# Shaping a minibinder against a sigma-70 factor

An arginine on a helix near the target's C-terminus was the site's most distinctive residue, met by both side chains and backbone of the starting binder. The target was an RNA polymerase sigma-70 factor from an unclassified Fulvivirgaceae bacterium, possibly just one domain, and the minibinder had 65 residues. Nothing here was made or tested: all structures and outcomes were computed.

Target sequence: MDNATDERLIIKLKRGKVTAFDSLFRKYSRKLYSFVFSYTGSHEDAEDITQEVFFRVWQNRHNINPELSFNAYIIVIARNLIFNLFRKRLQNNKYATYKRSAANTLNHTEDYIIFSELQQHSNMSVEKLPARCKQIFMLSRENGLSIKEIATQLNISPSTVENQINKALKLIRKDLGAKKMLAVMMIIASL

Starting binder: MIKELLKIFKRLIPKELFNSQRKYAKKNGISEKDFLKVLVFYMLNPDGDESDFDKLMDDQIRFFK

Computed backbone of the complex, before any changes:
Amino acid sequence: MDNATDERLIIKLKRGKVTAFDSLFRKYSRKLYSFVFSYTGSHEDAEDITQEVFFRVWQNRHNINPELSFNAYIIVIARNLIFNLFRKRLQNNKYATYKRSAANTLNHTEDYIIFSELQQHSNMSVEKLPARCKQIFMLSRENGLSIKEIATQLNISPSTVENQINKALKLIRKDLGAKKMLAVMMIIASL
Amino acid sequence: MIKELLKIFKRLIPKELFNSQRKYAKKNGISEKDFLKVLVFYMLNPDGDESDFDKLMDDQIRFFK
Repeated sequence: MDNATDERLIIKLKRGKVTAFDSLFRKYSRKLYSFVFSYTGSHEDAEDITQEVFFRVWQNRHNINPELSFNAYIIVIARNLIFNLFRKRLQNNKYATYKRSAANTLNHTEDYIIFSELQQHSNMSVEKLPARCKQIFMLSRENGLSIKEIATQLNISPSTVENQINKALKLIRKDLGAKKMLAVMMIIASL
Repeated sequence: MIKELLKIFKRLIPKELFNSQRKYAKKNGISEKDFLKVLVFYMLNPDGDESDFDKLMDDQIRFFK
């Protein structure tokens, strides 16, 4: 990014120049949209959050540090909005599910249930791994072997071991999916 | 519960990446709660790599400390 050009635009933005705001919006809105979409999978969410980010940029324009990356600044705002979106959706689902249960809870029981499900689903995800990938992952995580130790034991290169571990971790992340991670956000929000 | 979540994430993230980023978070005064938020964002991007984690952490330090 051209920080010198952004710095001048931010200085003008802090002075209330709408043309500087428009310039920053035109420069960054598409990239921000793509960032949000990569996490939400929703064009509506990406549009809504992109608009909200720039609304907050305008609202807080006087406090923006022109010497820092504007791109990083808007990404940080977007991350918080994404987190809050997922938390709100999980709270709505939790409210609908437990409305009858009288879970006055905030409660450790629900958090433990969510945690136990995450643990079980991660174990199930490991069981679904391709045989070689599973073998290498288990040597690493259950037996505590380093990449080099696994490579030596299986007579393969360390880069092959690393690639198989990374493949396993990506498959597990995909299998767990956003729903389990959103549930974990609910636990974190209650801490 | 924080320790239990950290244990699960440690299993699900490359070991050296998890350990180095946890040390980096502690050095820079990032709370364990905020570190867990970064871990969730990393896990939400199944195609993410080490550089995506580095970026998430650097942004956390720069803008939310």

That arginine was Arg173. Below, Tyr39 and all residues numbered above 65 belong to the target, and the rest to the binder. Each variant was built on and compared with the current lead, initially the starting binder.

## 1. Tyr42Ile

Tyr42, in the binder's third helix, lay against Arg173 and hydrogen-bonded to it. Tyr42Ile was a predicted loss for binding. Isoleucine hardly reached the arginine, and Gly48 lost its backbone hydrogen bond there. A broad ring probably suits the flat guanidinium group better than a short, branched chain.

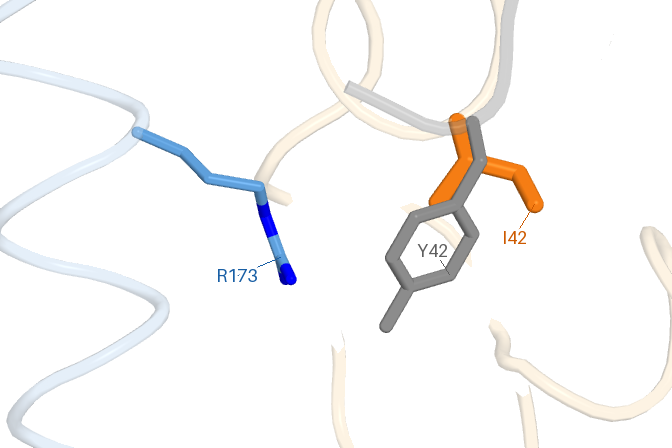
Tyr42Ile beside Arg173, with the old side chain gray, the new one orange and target residues blue. In every panel, a dashed line is a polar contact in that particular model; a bond that most other predictions lack is treated as absent in the text.

## 2. Leu44Ala + Asp59Glu

Leu44 in helix 3 touched the target's Tyr39, Ala178 and Met181, while Asp59 in helix 4 touched Val76. The computed verdict was a gain, making this the current lead. Alanine kept those partners with less bulk, and the longer glutamate formed a salt bridge with Arg79. Either could have helped.

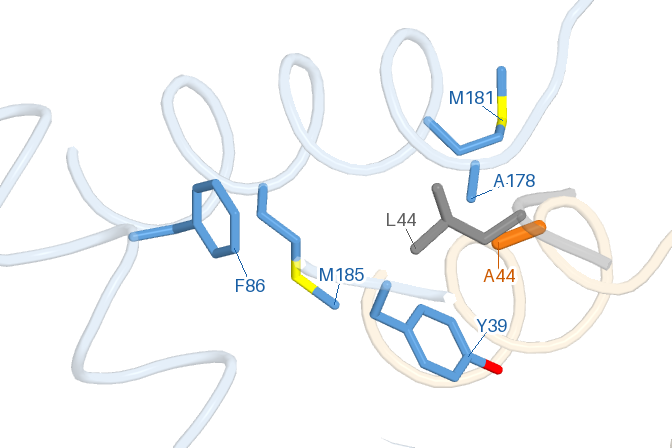
Leu44Ala near the target's Tyr39, Ala178 and Met181.

## 3. Leu12Val + Lys15Arg

Leu12 in helix 1 rested on Ile172. Lys15 in helix 2 hydrogen-bonded to the Ser140 backbone and lay against the like-charged Arg141. With both mutations, the binder was predicted to bind less tightly. Valine still reached Ile172, but Arg15 lost the hydrogen bond and packing while remaining near Arg141, perhaps leaving repulsion uncompensated.

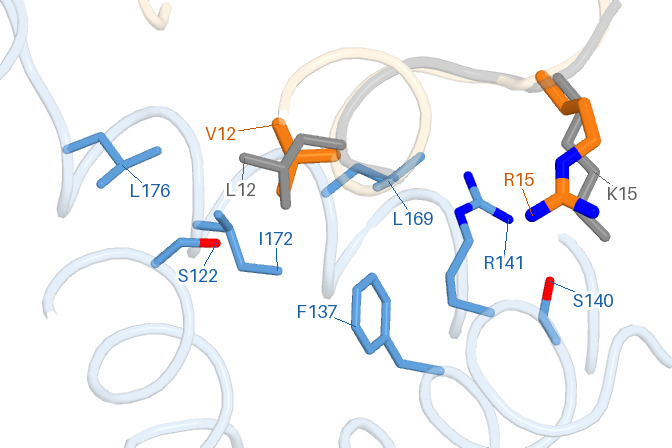
Leu12Val + Lys15Arg near Ser140, Arg141 and Ile172.

## 4. Arg11Tyr + Leu56Ala

Arg11 formed a salt bridge with Glu142, hydrogen-bonded to Asn123 and lay against Phe137 and Arg141. Leu56 touched Arg79. The modelled association deteriorated. Tyrosine traded the salt bridge for a hydrogen bond and missed Asn123, while alanine scarcely reached Arg79. Lost charge pairing and lost packing were both plausible costs.

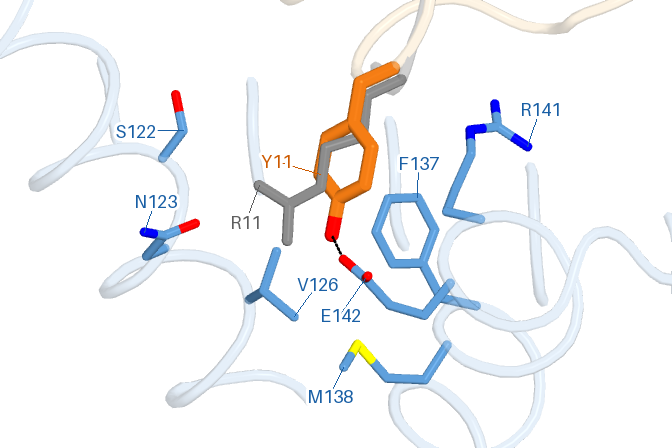
Arg11Tyr among Asn123, Phe137, Arg141 and Glu142.

## 5. Ile2Leu + Phe41Tyr + Asp47Phe

Ile2 touched Leu191, Phe41 sat among the target's Tyr39, Arg79, Ile82 and Met185, and the loop residue Asp47 grazed Arg173. The combination came out as a predicted loss. Positions 2 and 47 kept similar contacts. Tyr41 hydrogen-bonded to the Arg79 backbone but left Tyr39 and Ile82, so accommodating its hydroxyl may have disturbed the fit.

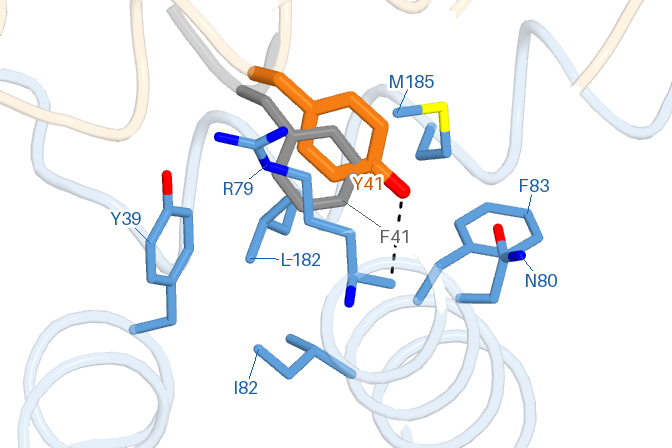
Phe41Tyr near the target's Tyr39, Arg79, Ile82 and Met185.

## 6. Met1Leu + Lys37Ile + Glu59Ser

Met1 spanned Asp111, Tyr112, Phe115, Ile187 and Leu191. Lys37 touched Phe83 and Ile188, and Glu59 paired with Arg79. The prediction was weaker binding. Leu1 missed Tyr112 and Ile187, Ile37 exchanged Ile188 for Arg87, and Ser59 replaced the salt bridge with a hydrogen bond to Asn80. Shorter reach may have mattered at any of these positions.

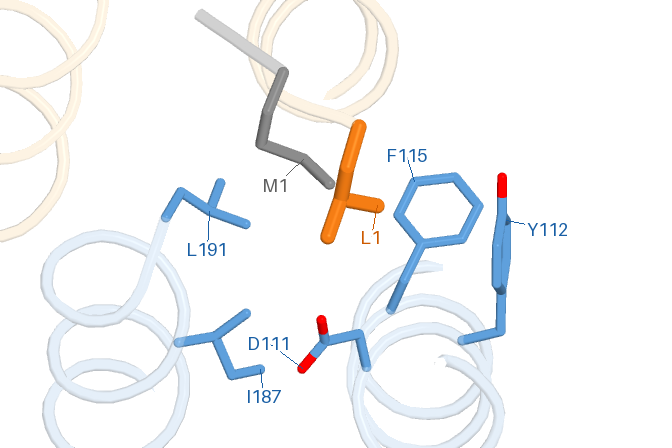
Met1Leu among Asp111, Tyr112, Phe115, Ile187 and Leu191.

## 7. Leu5Met + Ile13Leu + Lys15Leu

Leu5 touched Phe115 and Val184, Ile13 made a backbone hydrogen bond to Arg141, and Lys15 bonded to Ser140. This binder appeared to bind less tightly in the model. Met5 exchanged Val184 for Ile188, and Leu13 kept its bond. Leu15 removed the like charge near Arg141 but also the Ser140 bond, suggesting that charge relief could not offset the other changes.

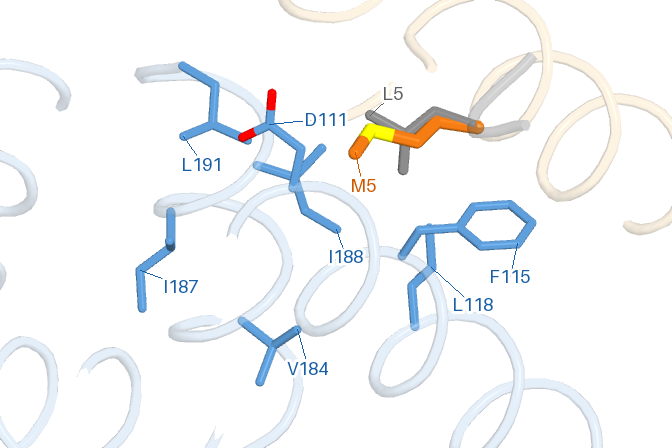
Leu5Met near Phe115, Val184 and Ile188.

## 8. Lys37Arg + Met43Phe

In helix 3, Lys37 touched Phe83 and Ile188, and Met43 touched Arg173 and Met181. With this pair, the predicted association worsened. Phe43 additionally reached Leu176, and Asp52 gained a salt bridge with Arg173, but Arg37 left Ile188. Extra contacts were no guarantee of improvement, and the cause remained unclear.

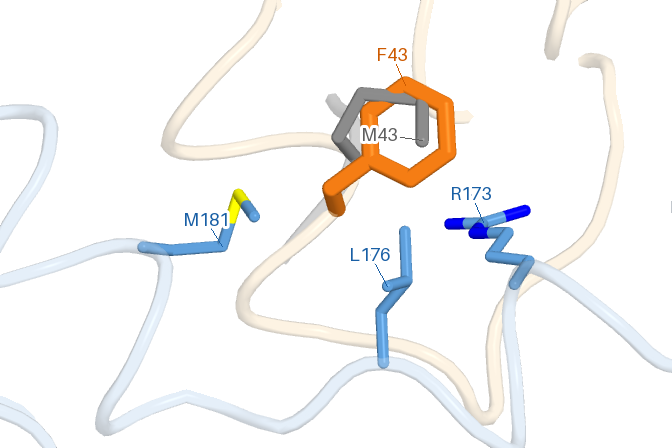
Met43Phe beside Arg173, Leu176 and Met181.

## 9. Leu5Val + Leu36Phe + Ala44Leu

Leu5 met Phe115 and Val184, Leu36 met Ile188, and Ala44 sat against the target's Tyr39, Ala178 and Met181. These mutations were a large predicted loss. Val5 left Val184, Phe36 moved to Ala189, and Leu44 exchanged Ala178 and Met181 for Leu182. The added bulk may have pushed helix 3 out of place.

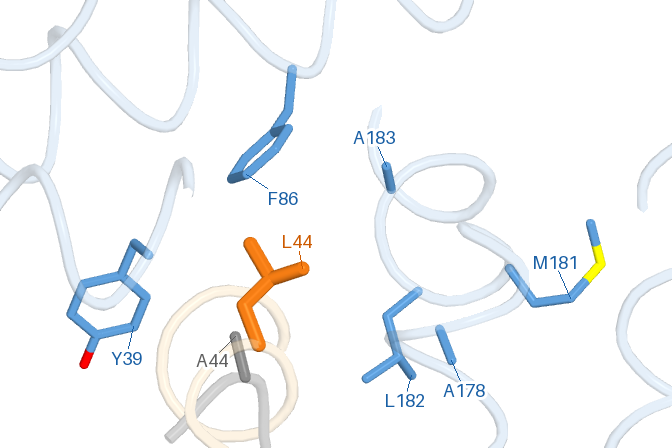
Ala44Leu near the target's Tyr39, Ala178, Met181 and Leu182.

## 10. Leu12Asn + Phe63Glu

Leu12 rested on Ile172, and Phe63 in helix 4 covered Leu68, Tyr73 and Val76. The computed verdict was a loss. Asn12 left Ile172 to hydrogen-bond with Ser122, while Glu63 kept Val76 and bonded to Asn80. The new polar bonds apparently did not repay the lost hydrophobic packing, though neither mutation could be singled out.

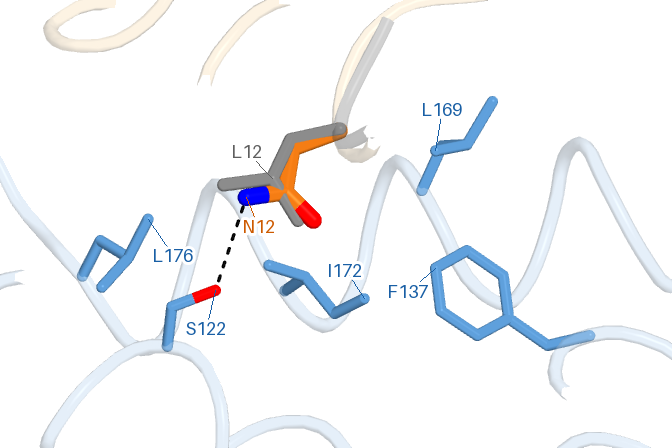
Leu12Asn near Ser122, Phe137 and Ile172.

## 11. Ile8Phe

Ile8 in helix 1 lay against Phe115, Leu118 and Gln119. With Ile8Phe, the binder was predicted to bind more tightly, and it became the current lead. The ring kept those partners and extended to Ser122 and Met181, probably filling space that isoleucine had left empty.

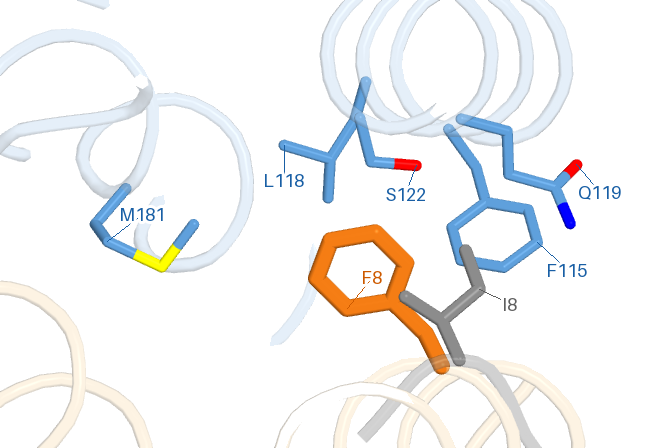
Ile8Phe among Phe115, Leu118, Gln119, Ser122 and Met181.

## 12. Tyr42Trp

Tyr42 still lay against Arg173 and hydrogen-bonded to it. With Tyr42Trp, the modelled association seemed to hold, and the current lead was retained. Tryptophan also covered the arginine, with a hydrogen bond now involving backbone. Given the isoleucine result, an aromatic face probably mattered more than tyrosine's hydroxyl.

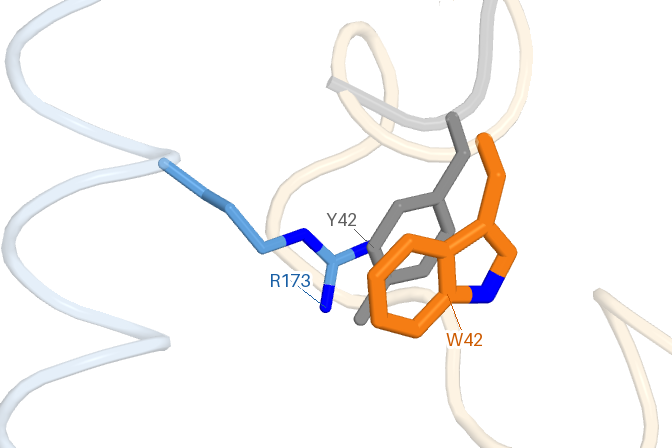
Tyr42Trp against Arg173.

## 13. Leu12Glu + Lys15Glu + Phe63Trp

Leu12 touched Ile172, Lys15 lay against Arg141, and Phe63 covered Leu68, Ala72, Tyr73 and Val76. The trio was a large predicted loss. Glu12 bonded to Ser122 and paired with Arg141 but abandoned Ile172. Glu15 only brushed Gly144, and Trp63 kept most of the old contacts. Placing a charge in hydrophobic surroundings at position 12 was a plausible cost.

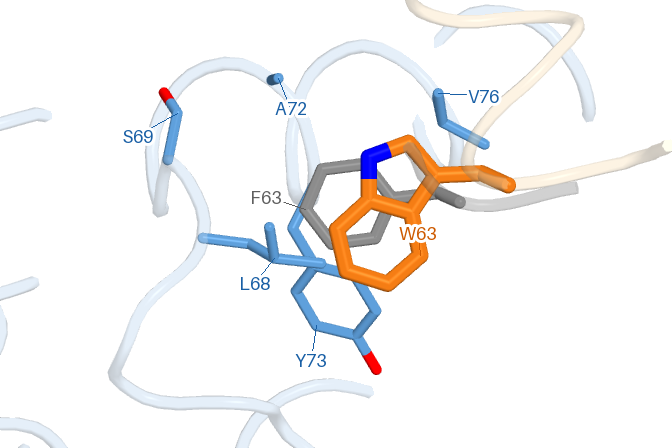
Phe63Trp over Leu68, Ala72, Tyr73 and Val76.

## 14. Phe41Gln + Tyr42Trp + Phe63Glu

Phe41 touched the target's Tyr39, Arg79 and Ile82, Tyr42 met Arg173, and Phe63 covered the patch around Val76. The calculation returned a gain, and this became the current lead. Gln41 lay against Phe83 and hydrogen-bonded to Asn84, Trp42 stayed on Arg173, and Glu63 formed a salt bridge with Arg87.

The new partners suggested a shift in pose. Tyr42Trp had been neutral alone and Phe63Glu had appeared in a losing pair, so the benefit may have depended on the combination.

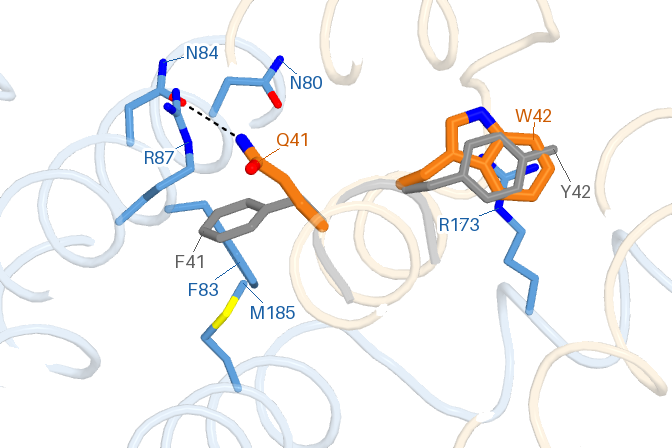
Phe41Gln + Tyr42Trp near Phe83, Asn84 and Arg173, with the old binder laid onto the new pose.

## 15. Leu5Asp + Arg11Lys + Leu12Met

In helix 1, Leu5 touched Phe115, Arg11 paired with Glu142 beside Phe137 and Arg141, and Leu12 touched Ile172. This binder was predicted to bind far less tightly. It could not be placed reliably, so its contacts were unknown. An aspartate facing Phe115 was a chemical suspect, but was never tried alone.

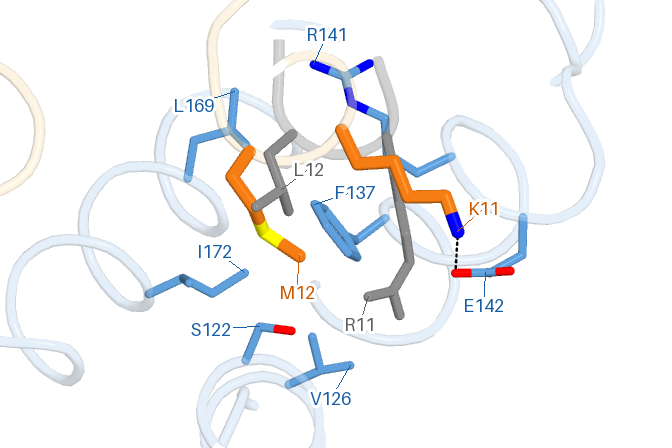
Arg11Lys + Leu12Met near Phe137, Arg141, Glu142 and Ile172.

## 16. Glu4Asp + Asp47Gln

Glu4 hydrogen-bonded to Tyr112 and lay against Phe115, while Asp47 grazed Lys170. The predicted association deteriorated sharply, and no dependable pose emerged. Aspartate has less reach than glutamate and favors helices less, but the earlier contacts did not explain so large an effect.

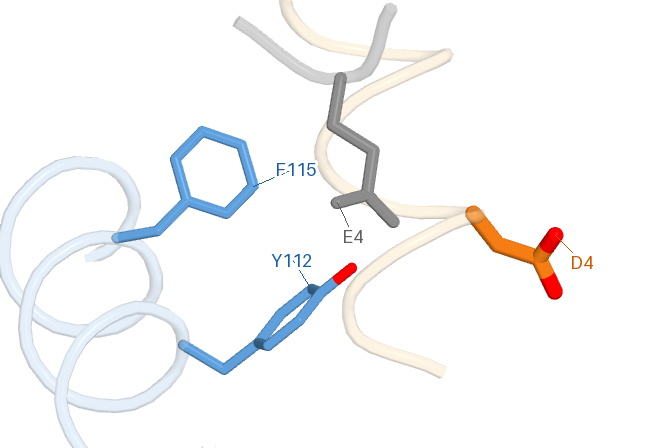
Glu4Asp near Tyr112 and Phe115, with the variant laid onto the earlier design's pose.

## 17. Leu12Phe + Met43Ala + Ala44Leu

Leu12 touched Ile172, Met43 touched Arg173 and Met181, and Ala44 met Phe83, Ala178 and Met181. The set was a large predicted loss. Phe12 added Ser122, Val126 and Phe137, but Ala43 left Arg173, and Leu44 exchanged Phe83 for Leu182. Lost packing on the arginine or crowding at position 44 may have outweighed the additions.

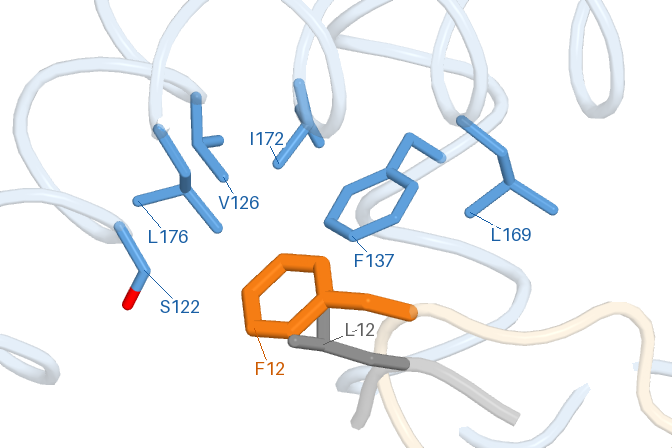
Leu12Phe among Ser122, Val126, Phe137 and Ile172.

## The best design

Variant 14 was best overall, with a confidently modelled interface and far better predicted binding than the start. It carried Ile8Phe + Phe41Gln + Tyr42Trp + Leu44Ala + Asp59Glu + Phe63Glu.

Final binder: MIKELLKFFKRLIPKELFNSQRKYAKKNGISEKDFLKVLVQWMANPDGDESDFDKLMDEQIREFK

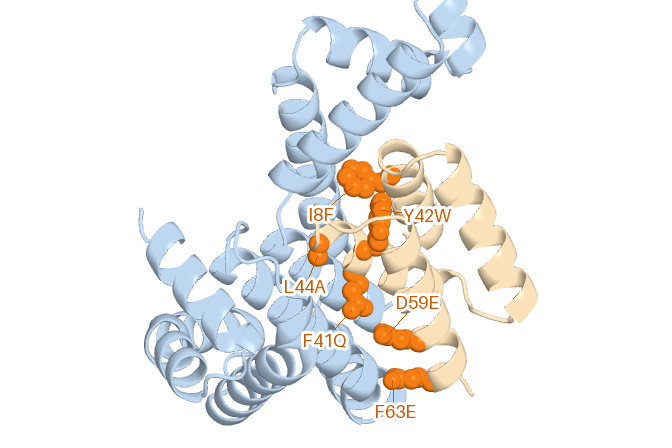
The whole final complex, with the target pale blue, the binder pale orange and side chains differing from the start as orange spheres.

## What this target wants

The predictions favored hydrophobic packing from helix 1: Met1 and Leu5 on the target's Phe115, and especially phenylalanine at position 8, the only mutation shown to help alone. Every variant replacing Leu12, which faced Ile172, fared worse, though always with other mutations present. Polar contacts from Glu4 to Tyr112 and Arg11 to Glu142 flanked this surface.

At the target's Arg173, the models favored an aromatic residue at position 42, with Met43 alongside and backbone hydrogen bonds from the following loop. Leu36, Lys37 and Val40 covered the hydrophobic stretch from Met181 to Ile188, where a small residue seemed to suit position 44. In the final pose, Gln41 bonded to Asn84, and glutamates at 59 and 63 both paired with Arg87.

The predictions argued against isoleucine at 42 and, less directly, against bulk at 44, polar residues at 5 and 12, and shortening Glu4.